Designing a minibinder for a rhodanese-like domain protein

The target is a rhodanese-like domain protein from Anoxybacillus.

Target sequence: MELLLALVVSTIIYELYIRYVPVCGVSMISKTQLPNIKHAAVIDLREYNEATALPVPTAIPLPLSYIKRNYHQIPYKEVILITSDAITTNLGVRKLKRYGFQIKGVCCLEINPTIKTA

Starting binder sequence: SWKEERRREIKEKLEILKEMFAIWKELVEKAKKASGEERRKLEIAANEAGEAFGLFHKQVANEAHQAGEEDLLQELISLFFKLNALMLEFLNQ

Predicted structure:
Amino acid sequence: MELLLALVVSTIIYELYIRYVPVCGVSMISKTQLPNIKHAAVIDLREYNEATALPVPTAIPLPLSYIKRNYHQIPYKEVILITSDAITTNLGVRKLKRYGFQIKGVCCLEINPTIKTA
Amino acid sequence: SWKEERRREIKEKLEILKEMFAIWKELVEKAKKASGEERRKLEIAANEAGEAFGLFHKQVANEAHQAGEEDLLQELISLFFKLNALMLEFLNQ
Repeated sequence: MELLLALVVSTIIYELYIRYVPVCGVSMISKTQLPNIKHAAVIDLREYNEATALPVPTAIPLPLSYIKRNYHQIPYKEVILITSDAITTNLGVRKLKRYGFQIKGVCCLEINPTIKTA
Repeated sequence: SWKEERRREIKEKLEILKEMFAIWKELVEKAKKASGEERRKLEIAANEAGEAFGLFHKQVANEAHQAGEEDLLQELISLFFKLNALMLEFLNQ
């Protein structure tokens, strides 16, 4: 029983780590910089409803859950990721690096920004 | 059934997306053969067609995902990858 408890606790700690600890060396880029980027695939990791609500028309829609089945179709090893928040960013960066991709940048588009408009 | 009708509607939209892809591809092929102002006009038209494809594709993909139509969603994903690969090839000439 002690071994099983240790495995459960370790799994919980790991799950928290991959979500909340930022990956070092990842550049944040703005939405306006996306058209100027060449030799990289732009991958939209947001859920389909989020991608529809604030579209990036040229980005390939590939939510986190569909990466394993489809990463072979990504035409470049250098990618730019569109994400919805820090958790999606951290999970997405880790997952794509695990499949051998270089993360050239991340564009985080939060649907509920704290930025007020006049 | 309502599920079969919903699947049929998604399939129809997928066929529209295939036609939009073909129109986009034709514009790109014409642009490759053109020069000067004609090429610029064709490149603008191709960009507009590609953006229209991307916007409609996102809507249809969302509908397929919500309906649990995983085989149609996979087909939609593969179609976008095919267009994206050709677009990058054209832009990186």

No binding measurements enter this account; every structure and every effect is a prediction.

1. Against the starting design, our first reference, F80R likely loses on binding by a wide margin. Phe80, on the binder's third helix, lies against the target loop running from Thr58 to Pro61. With arginine there, the binder has no reliable placement on the target. Trading a flat, nonpolar ring for a flexible, charged chain probably costs too much packing in this setting.

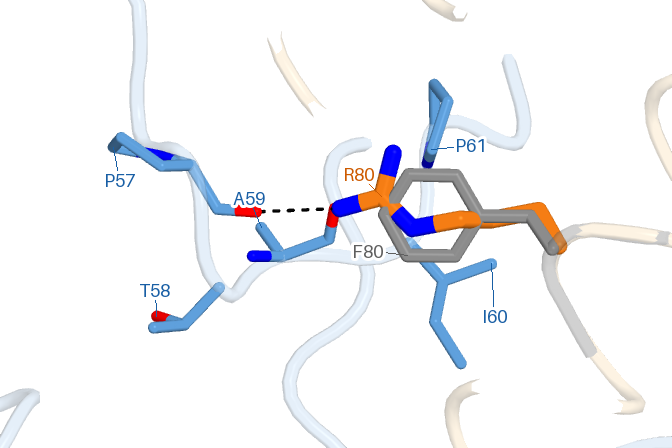
F80R beside target residues Pro57 to Pro61, with the old side chain in gray, the new one in orange and the target's residues in blue. Dashes in these pictures mark polar contacts in a single prediction; only those that persist from model to model count as bonds in the text.

2. A61I/Q74F/I77K is predicted to make a much poorer binder than the reference. Ala61, on the binder's second helix, touches the target's Tyr48. On the third helix, Gln74 hydrogen-bonds to the target's Arg69 and Asn70, while Ile77 rests on its Leu62, Tyr66 and Asn70. The variant yields no convincing complex. Crowding, lost hydrogen bonds or a charge in a greasy site could each be responsible.

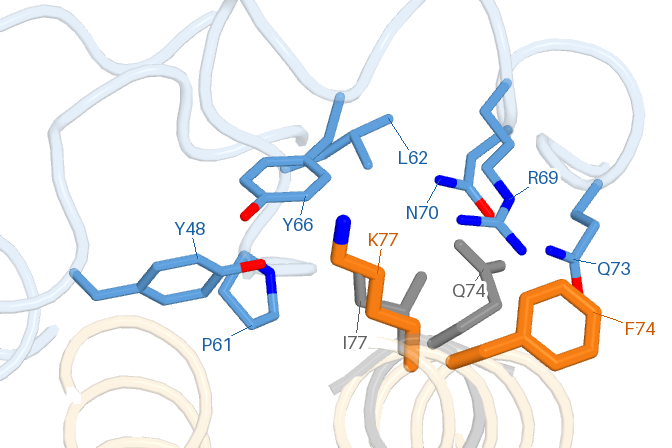
I77K and Q74F, with the variant overlaid on the earlier design's pose, near target Leu62, Tyr66, Arg69 and Asn70.

3. With N92Y, predicted binding stays about level with the reference. Asn92, near the binder's C-terminus, touches the target's His39 and hydrogen-bonds to its Tyr76. Tyrosine gives up that bond but lies against the target's Lys38 and His39, and binder Leu88 picks up target Ala41. It looks like an even trade, and the reference stays.

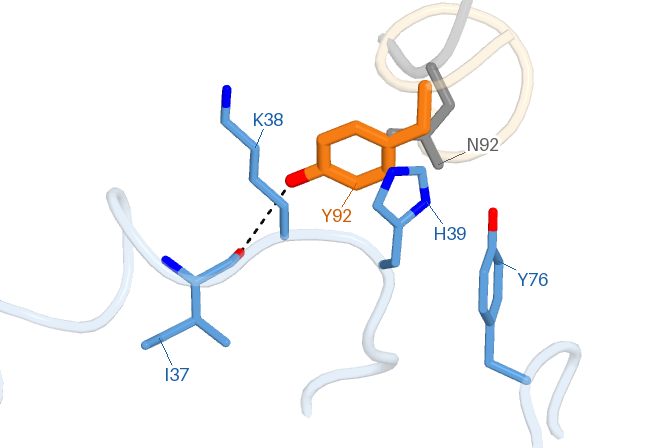
N92Y with target Ile37, Lys38, His39 and Tyr76.

4. Against the reference, F81Y likely loses heavily on binding. The binder's Phe81 nestles among the target's Ile60, Gln73, Ile74 and Pro75. Tyrosine adds only a hydroxyl, yet the binder no longer settles into a dependable pose. This mostly nonpolar site may have neither room nor a partner for a polar tip.

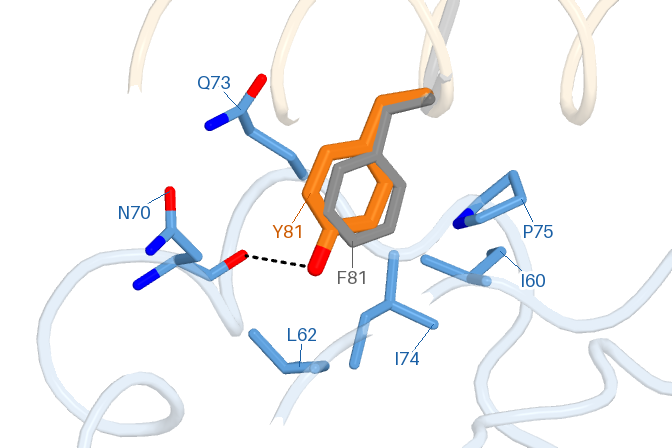
F81Y among target Ile60, Gln73, Ile74 and Pro75.

5. F80L/F81L/L88I is expected to leave the binder far weaker than the reference. Leu80 keeps the target's Ile60 and Pro61 but misses Thr58 and Ala59. Leu81 trades the target's Ile60, Ile74 and Pro75 for Leu62 and Asn70, and Ile88 adds target Pro75 to its contact with Tyr76. The binder's second helix also lets go of target Pro55. All three replacements are hydrophobic, so shape seems to matter, though no single mutation can be blamed.

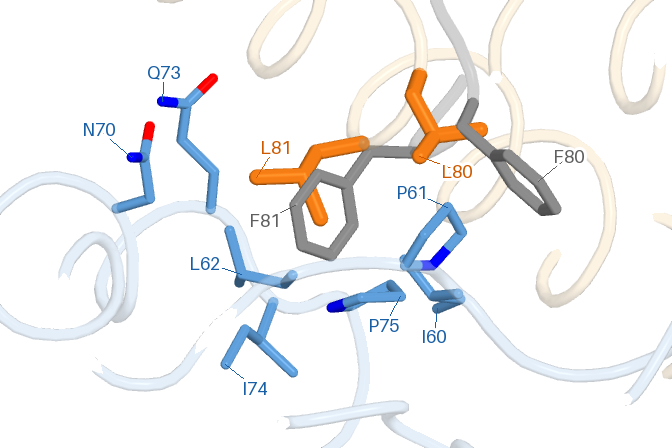
F81L and F80L around target Ile60, Pro61, Leu62 and Gln73.

6. With L91K, predicted binding improves on the reference. Leu91, near the end of the binder's third helix, has no lasting contact with the target. Lysine reaches across and hydrogen-bonds to the backbone of the target's Pro35 and Ile37, and binder Asn84 gains a bond to the backbone of target Thr58. A long chain tipped with an amine suits exposed carbonyls, which plausibly explains the gain. This variant becomes the reference.

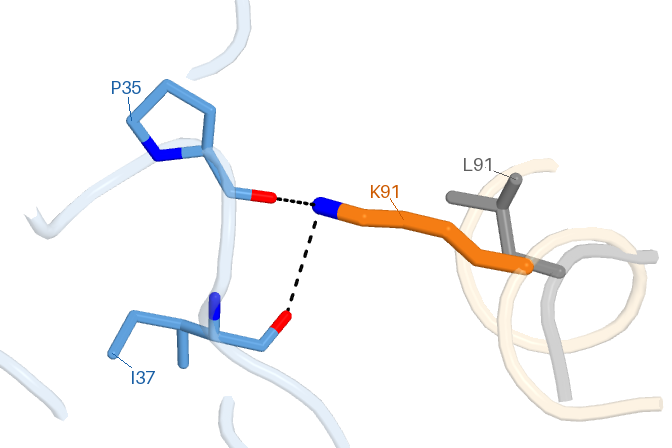
L91K with target Pro35 and Ile37.

7. Against this new reference, Q74T likely loses a great deal of binding. The binder's Gln74 hydrogen-bonds to Asn70 on a target helix, whereas threonine makes no persistent contact. It is still polar but probably too short to span the gap, and its branched side chain is less comfortable in a helix.

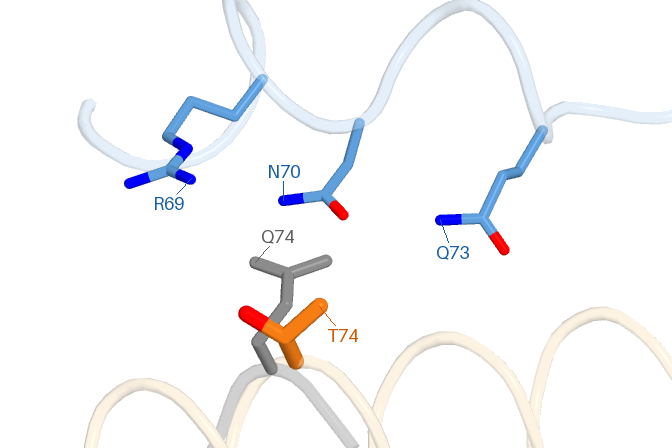
Q74T facing target Arg69, Asn70 and Gln73.

8. F80Q/F81N/A85G is predicted to give a much poorer binder than the reference. Gln80 holds only the target's Ile60 and Pro61, and Asn81 keeps its Ile60 and Gln73 but loses Ile74. Gly85, like the alanine before it, just grazes target Pro75. The binder's Gln74 also loses its bond to target Asn70. Small amides cover nonpolar surface poorly and glycine tends to loosen helices, so there are several possible causes.

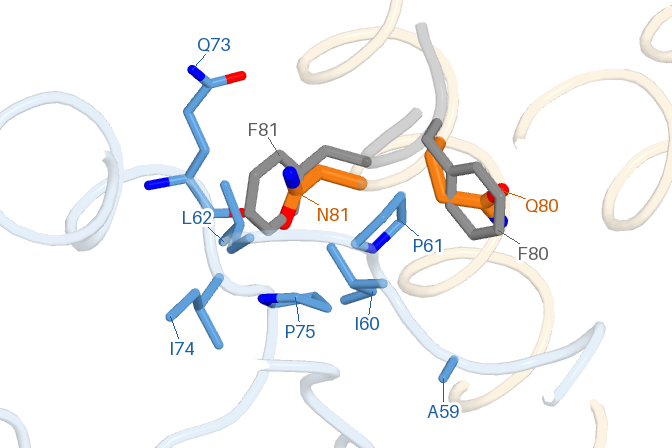
F81N and F80Q near target Ile60, Pro61, Gln73 and Ile74.

9. With F80R, now alongside Lys91, predicted binding falls far below the reference. This time there is a pose to inspect: Arg80 hydrogen-bonds to the backbone of the target's Pro57 and Ala59 and still lies on Ile60 and Pro61. Meanwhile the binder's Lys58 loses its hold on the target's Thr52 and Pro55 and its packing with Val56. Arginine may be disturbing that lysine, another positive residue working on the same target loop.

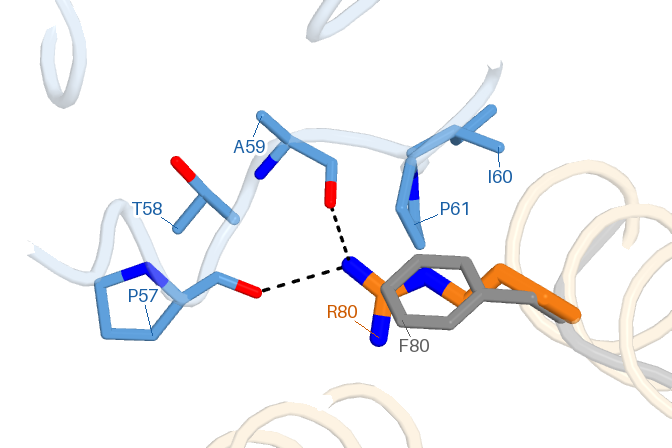
F80R along the target loop from Pro57 to Pro61.

10. Against the reference, H65T likely loses on binding. His65, on the binder's second helix, sits against the target's Tyr48 and Tyr66 and hydrogen-bonds to the latter. Threonine only brushes Tyr48, and the binder's Glu51 and Leu55 slip off target Pro57. A polar ring seems well suited to these tyrosines, offering both a flat face and a hydrogen bond.

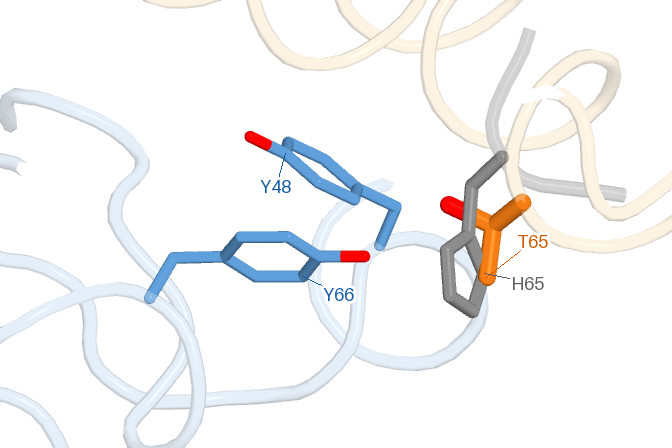
H65T with target Tyr48 and Tyr66.

11. K58D/I77M/A85Y is expected to bind about as well as the reference. The binder's Lys58 lies along the target's Ala51 and Pro55 to Pro57, hydrogen-bonding to the backbone at Val56 and Ala59; aspartate hardly reaches the target. Met77 keeps target Tyr66 and exchanges Asn70 for Leu62, Tyr85 settles onto target Pro75, and binder Gln74 loses its bond to target Asn70. Either the new packing offsets the losses, or lysine contributes less than its contacts suggest. The reference stays.

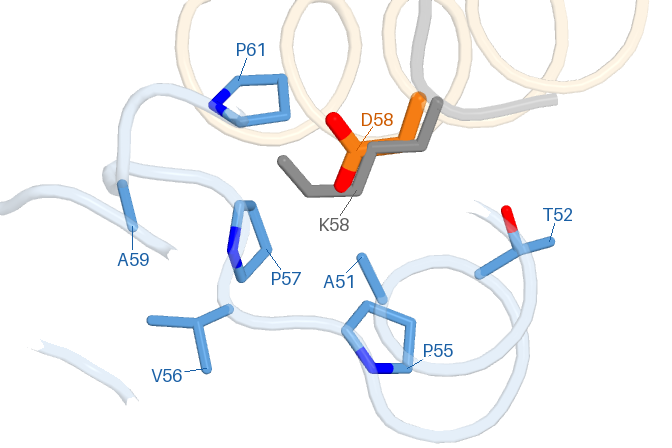
K58D near target Ala51, Thr52, Pro55, Val56 and Ala59.

12. With E70Q/L73R/N84H, predicted binding deteriorates relative to the reference. Gln70 drops the hydrogen bond and packing that the binder's Glu70 has with target Tyr66. Arg73 keeps leucine's contacts with the target's Tyr48 and Tyr66 and bonds to Tyr66, but brings a positive charge close to its Arg69. His84 adds the target's Ala41 and Val42 to asparagine's partners, Thr58 and Ile60. Repulsion may outweigh these additions, though the mutations are not tested separately.

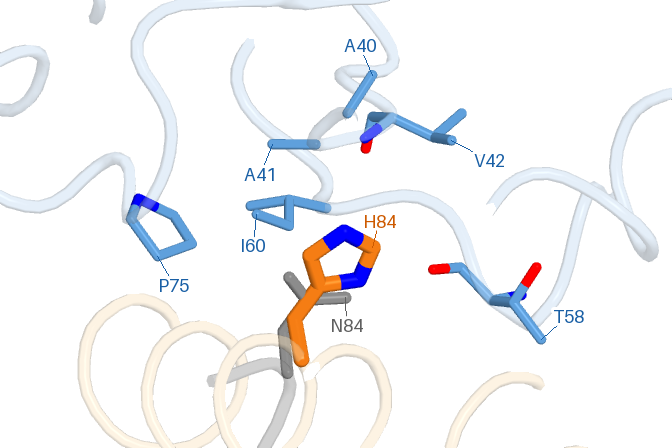
N84H among target Ala41, Val42, Thr58 and Ile60.

13. Against the reference, L73M likely loses badly on binding. Methionine touches the same target residues as the binder's Leu73, Tyr48 and Tyr66. Nearby, binder Glu70 stops packing against target Tyr66, while binder Ile77 gains target Leu62. These small shifts do not explain so large a drop; perhaps leucine's more compact shape fits the rings better.

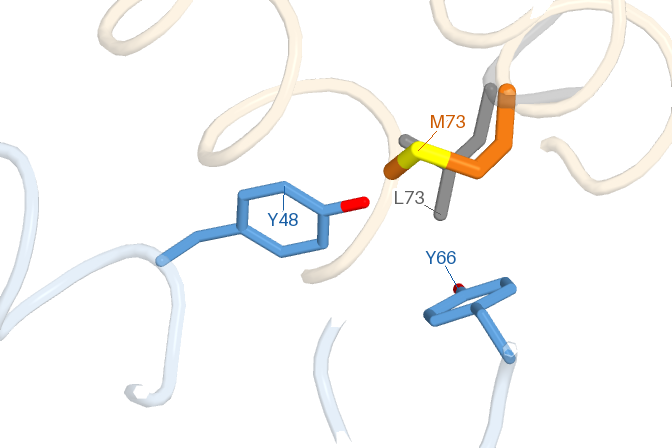
L73M against target Tyr48 and Tyr66.

14. Q74W is predicted to make a poorer binder than the reference. Tryptophan lies on the target's Tyr66 and Arg69 but gives up glutamine's hydrogen bond to its Asn70, and the binder's Glu70 loses contact with target Tyr66. The penalty is milder than with threonine, suggesting that added packing partly makes up for the lost polar contact.

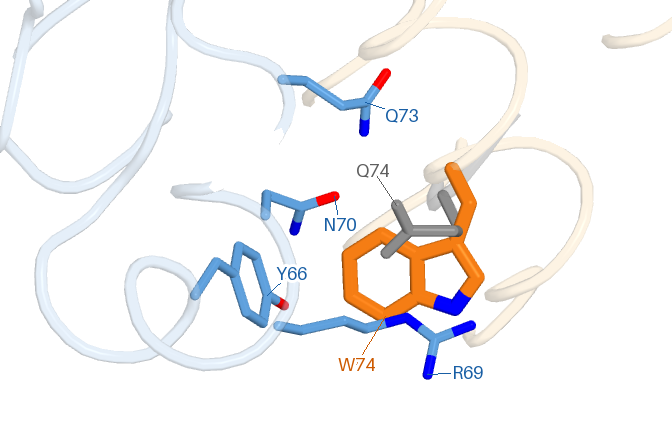
Q74W with target Tyr66, Arg69, Asn70 and Gln73.

15. With F81Y, this time in the Lys91 background, predicted binding drops far below the reference. Tyr81 keeps the target's Ile60, Gln73 and Ile74 and also touches Asn70, but its hydroxyl finds no hydrogen bond. The binder's Ile77, one turn away, comes off the target's Tyr66 and Asn70. Both tyrosine variants are consistent with a snug site that dislikes an extra polar group.

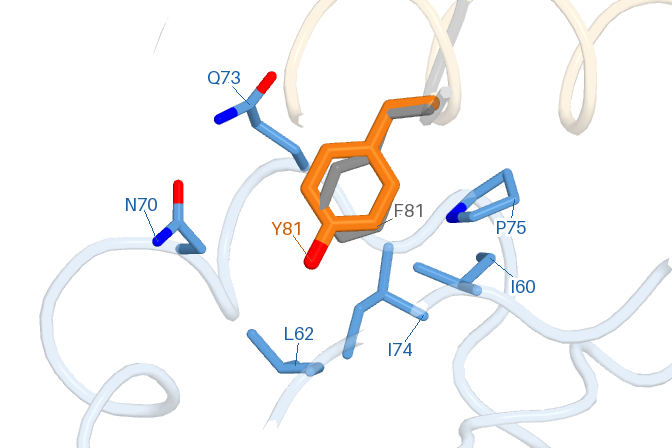
F81Y with target Ile60, Asn70, Gln73 and Ile74.

16. Against the reference, L88W likely loses on binding. Leu88, late in the binder's third helix, rests on the target's Tyr76, and tryptophan adds its His39. However, the binder's Asn84 and Met87 lose their contacts with target Thr58, and Lys91 loses its bond to target Pro35. The large ring may be pushing this end of the helix out of position.

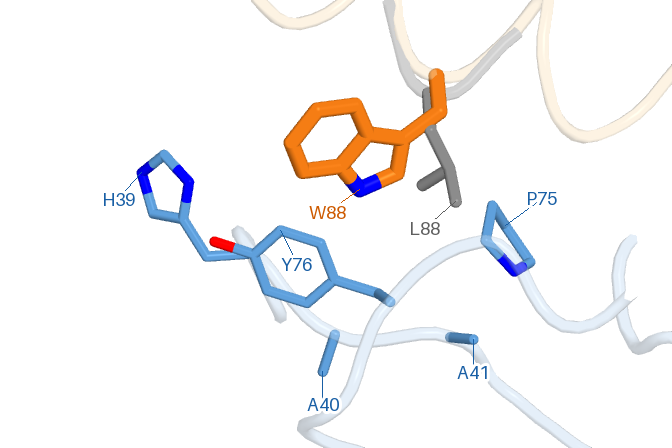
L88W near target His39, Pro75 and Tyr76.

17. K58Y is predicted to make a better binder than the reference. Tyrosine keeps lysine's contacts with the target's Ala51, Thr52, Pro55 and Val56, gives up Pro57 and Ala59, and adds packing on Pro61 and a hydrogen bond to Asp44 in a target strand. Further along the second helix, binder Asn62 now engages the target's Asn49 and Thr52. The ring seems to suit this proline-rich surface, and here the hydroxyl has a partner. Tyr58 joins Lys91 in the new reference.

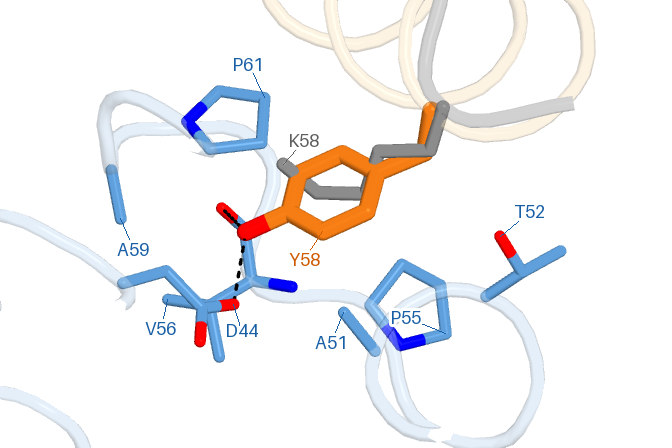
K58Y among target Asp44, Ala51, Pro55, Val56 and Pro61.

18. With F80R/F81I/K82E, predicted binding improves on the reference. Arg80 hydrogen-bonds to the backbone of the target's Pro57, Thr58 and Ala59 while keeping phenylalanine's contacts with Ile60 and Pro61. Ile81 retains the target's Ile60, Gln73 and Ile74 but not Leu62 or Pro75. Glu82, like Lys82, has no lasting target contact. Arginine fared badly on its own, so context appears decisive: Tyr58 may be an easier neighbor than lysine, or the accompanying mutations may accommodate it. All three are carried forward, with the credit unassigned.

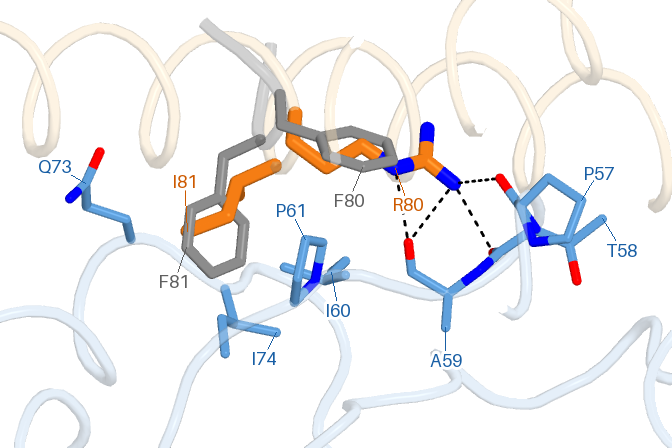
F81I and F80R with target Pro57 to Pro61, Gln73 and Ile74.

The best design overall combines K58Y/F80R/F81I/K82E/L91K. Its interface is modelled with confidence, and it is predicted to bind far better than the starting design.

Final binder sequence: SWKEERRREIKEKLEILKEMFAIWKELVEKAKKASGEERRKLEIAANEAGEAFGLFHYQVANEAHQAGEEDLLQELISLRIELNALMLEFKNQ

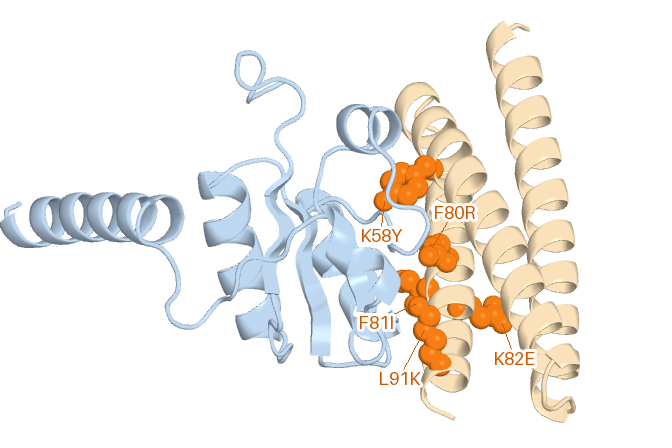
The final complex, with the target in pale blue, the binder in pale orange and the side chains that differ from the start as orange spheres.

The predictions favor a binder whose second and third helices cover the target's nonpolar patches and offer hydrogen bonds to its exposed backbone. At binder position 58, they favor tyrosine, packed by the target's Pro55 and Pro61 and bonded to its Asp44. Position 80 needs to cover the target's Ile60 and Pro61: phenylalanine serves, while arginine, which also bonds to the loop's backbone, is favored only in the company of Tyr58, Ile81 and Glu82. Position 81 suits a nonpolar side chain against the target's Ile60 and Ile74, either phenylalanine or, in that same combination, isoleucine.

Around the target's Tyr48, Tyr66 and Asn70, the predictions favor keeping the binder's His65 for its polar ring, Leu73 for its compact nonpolar shape and Gln74 for its polar reach. At the end of the third helix they favor a moderately sized Leu88 and a lysine at 91, which in the final model lies against target Lys38. Binder position 92 accepts asparagine or tyrosine.

The changes to avoid, on these predictions, are tyrosine at binder position 81, threonine at 65 or 74, methionine at 73, tryptophan at 74 or 88, and Arg80 as a lone mutation beside Lys58. A positive charge near the target's Arg69 is also suspect.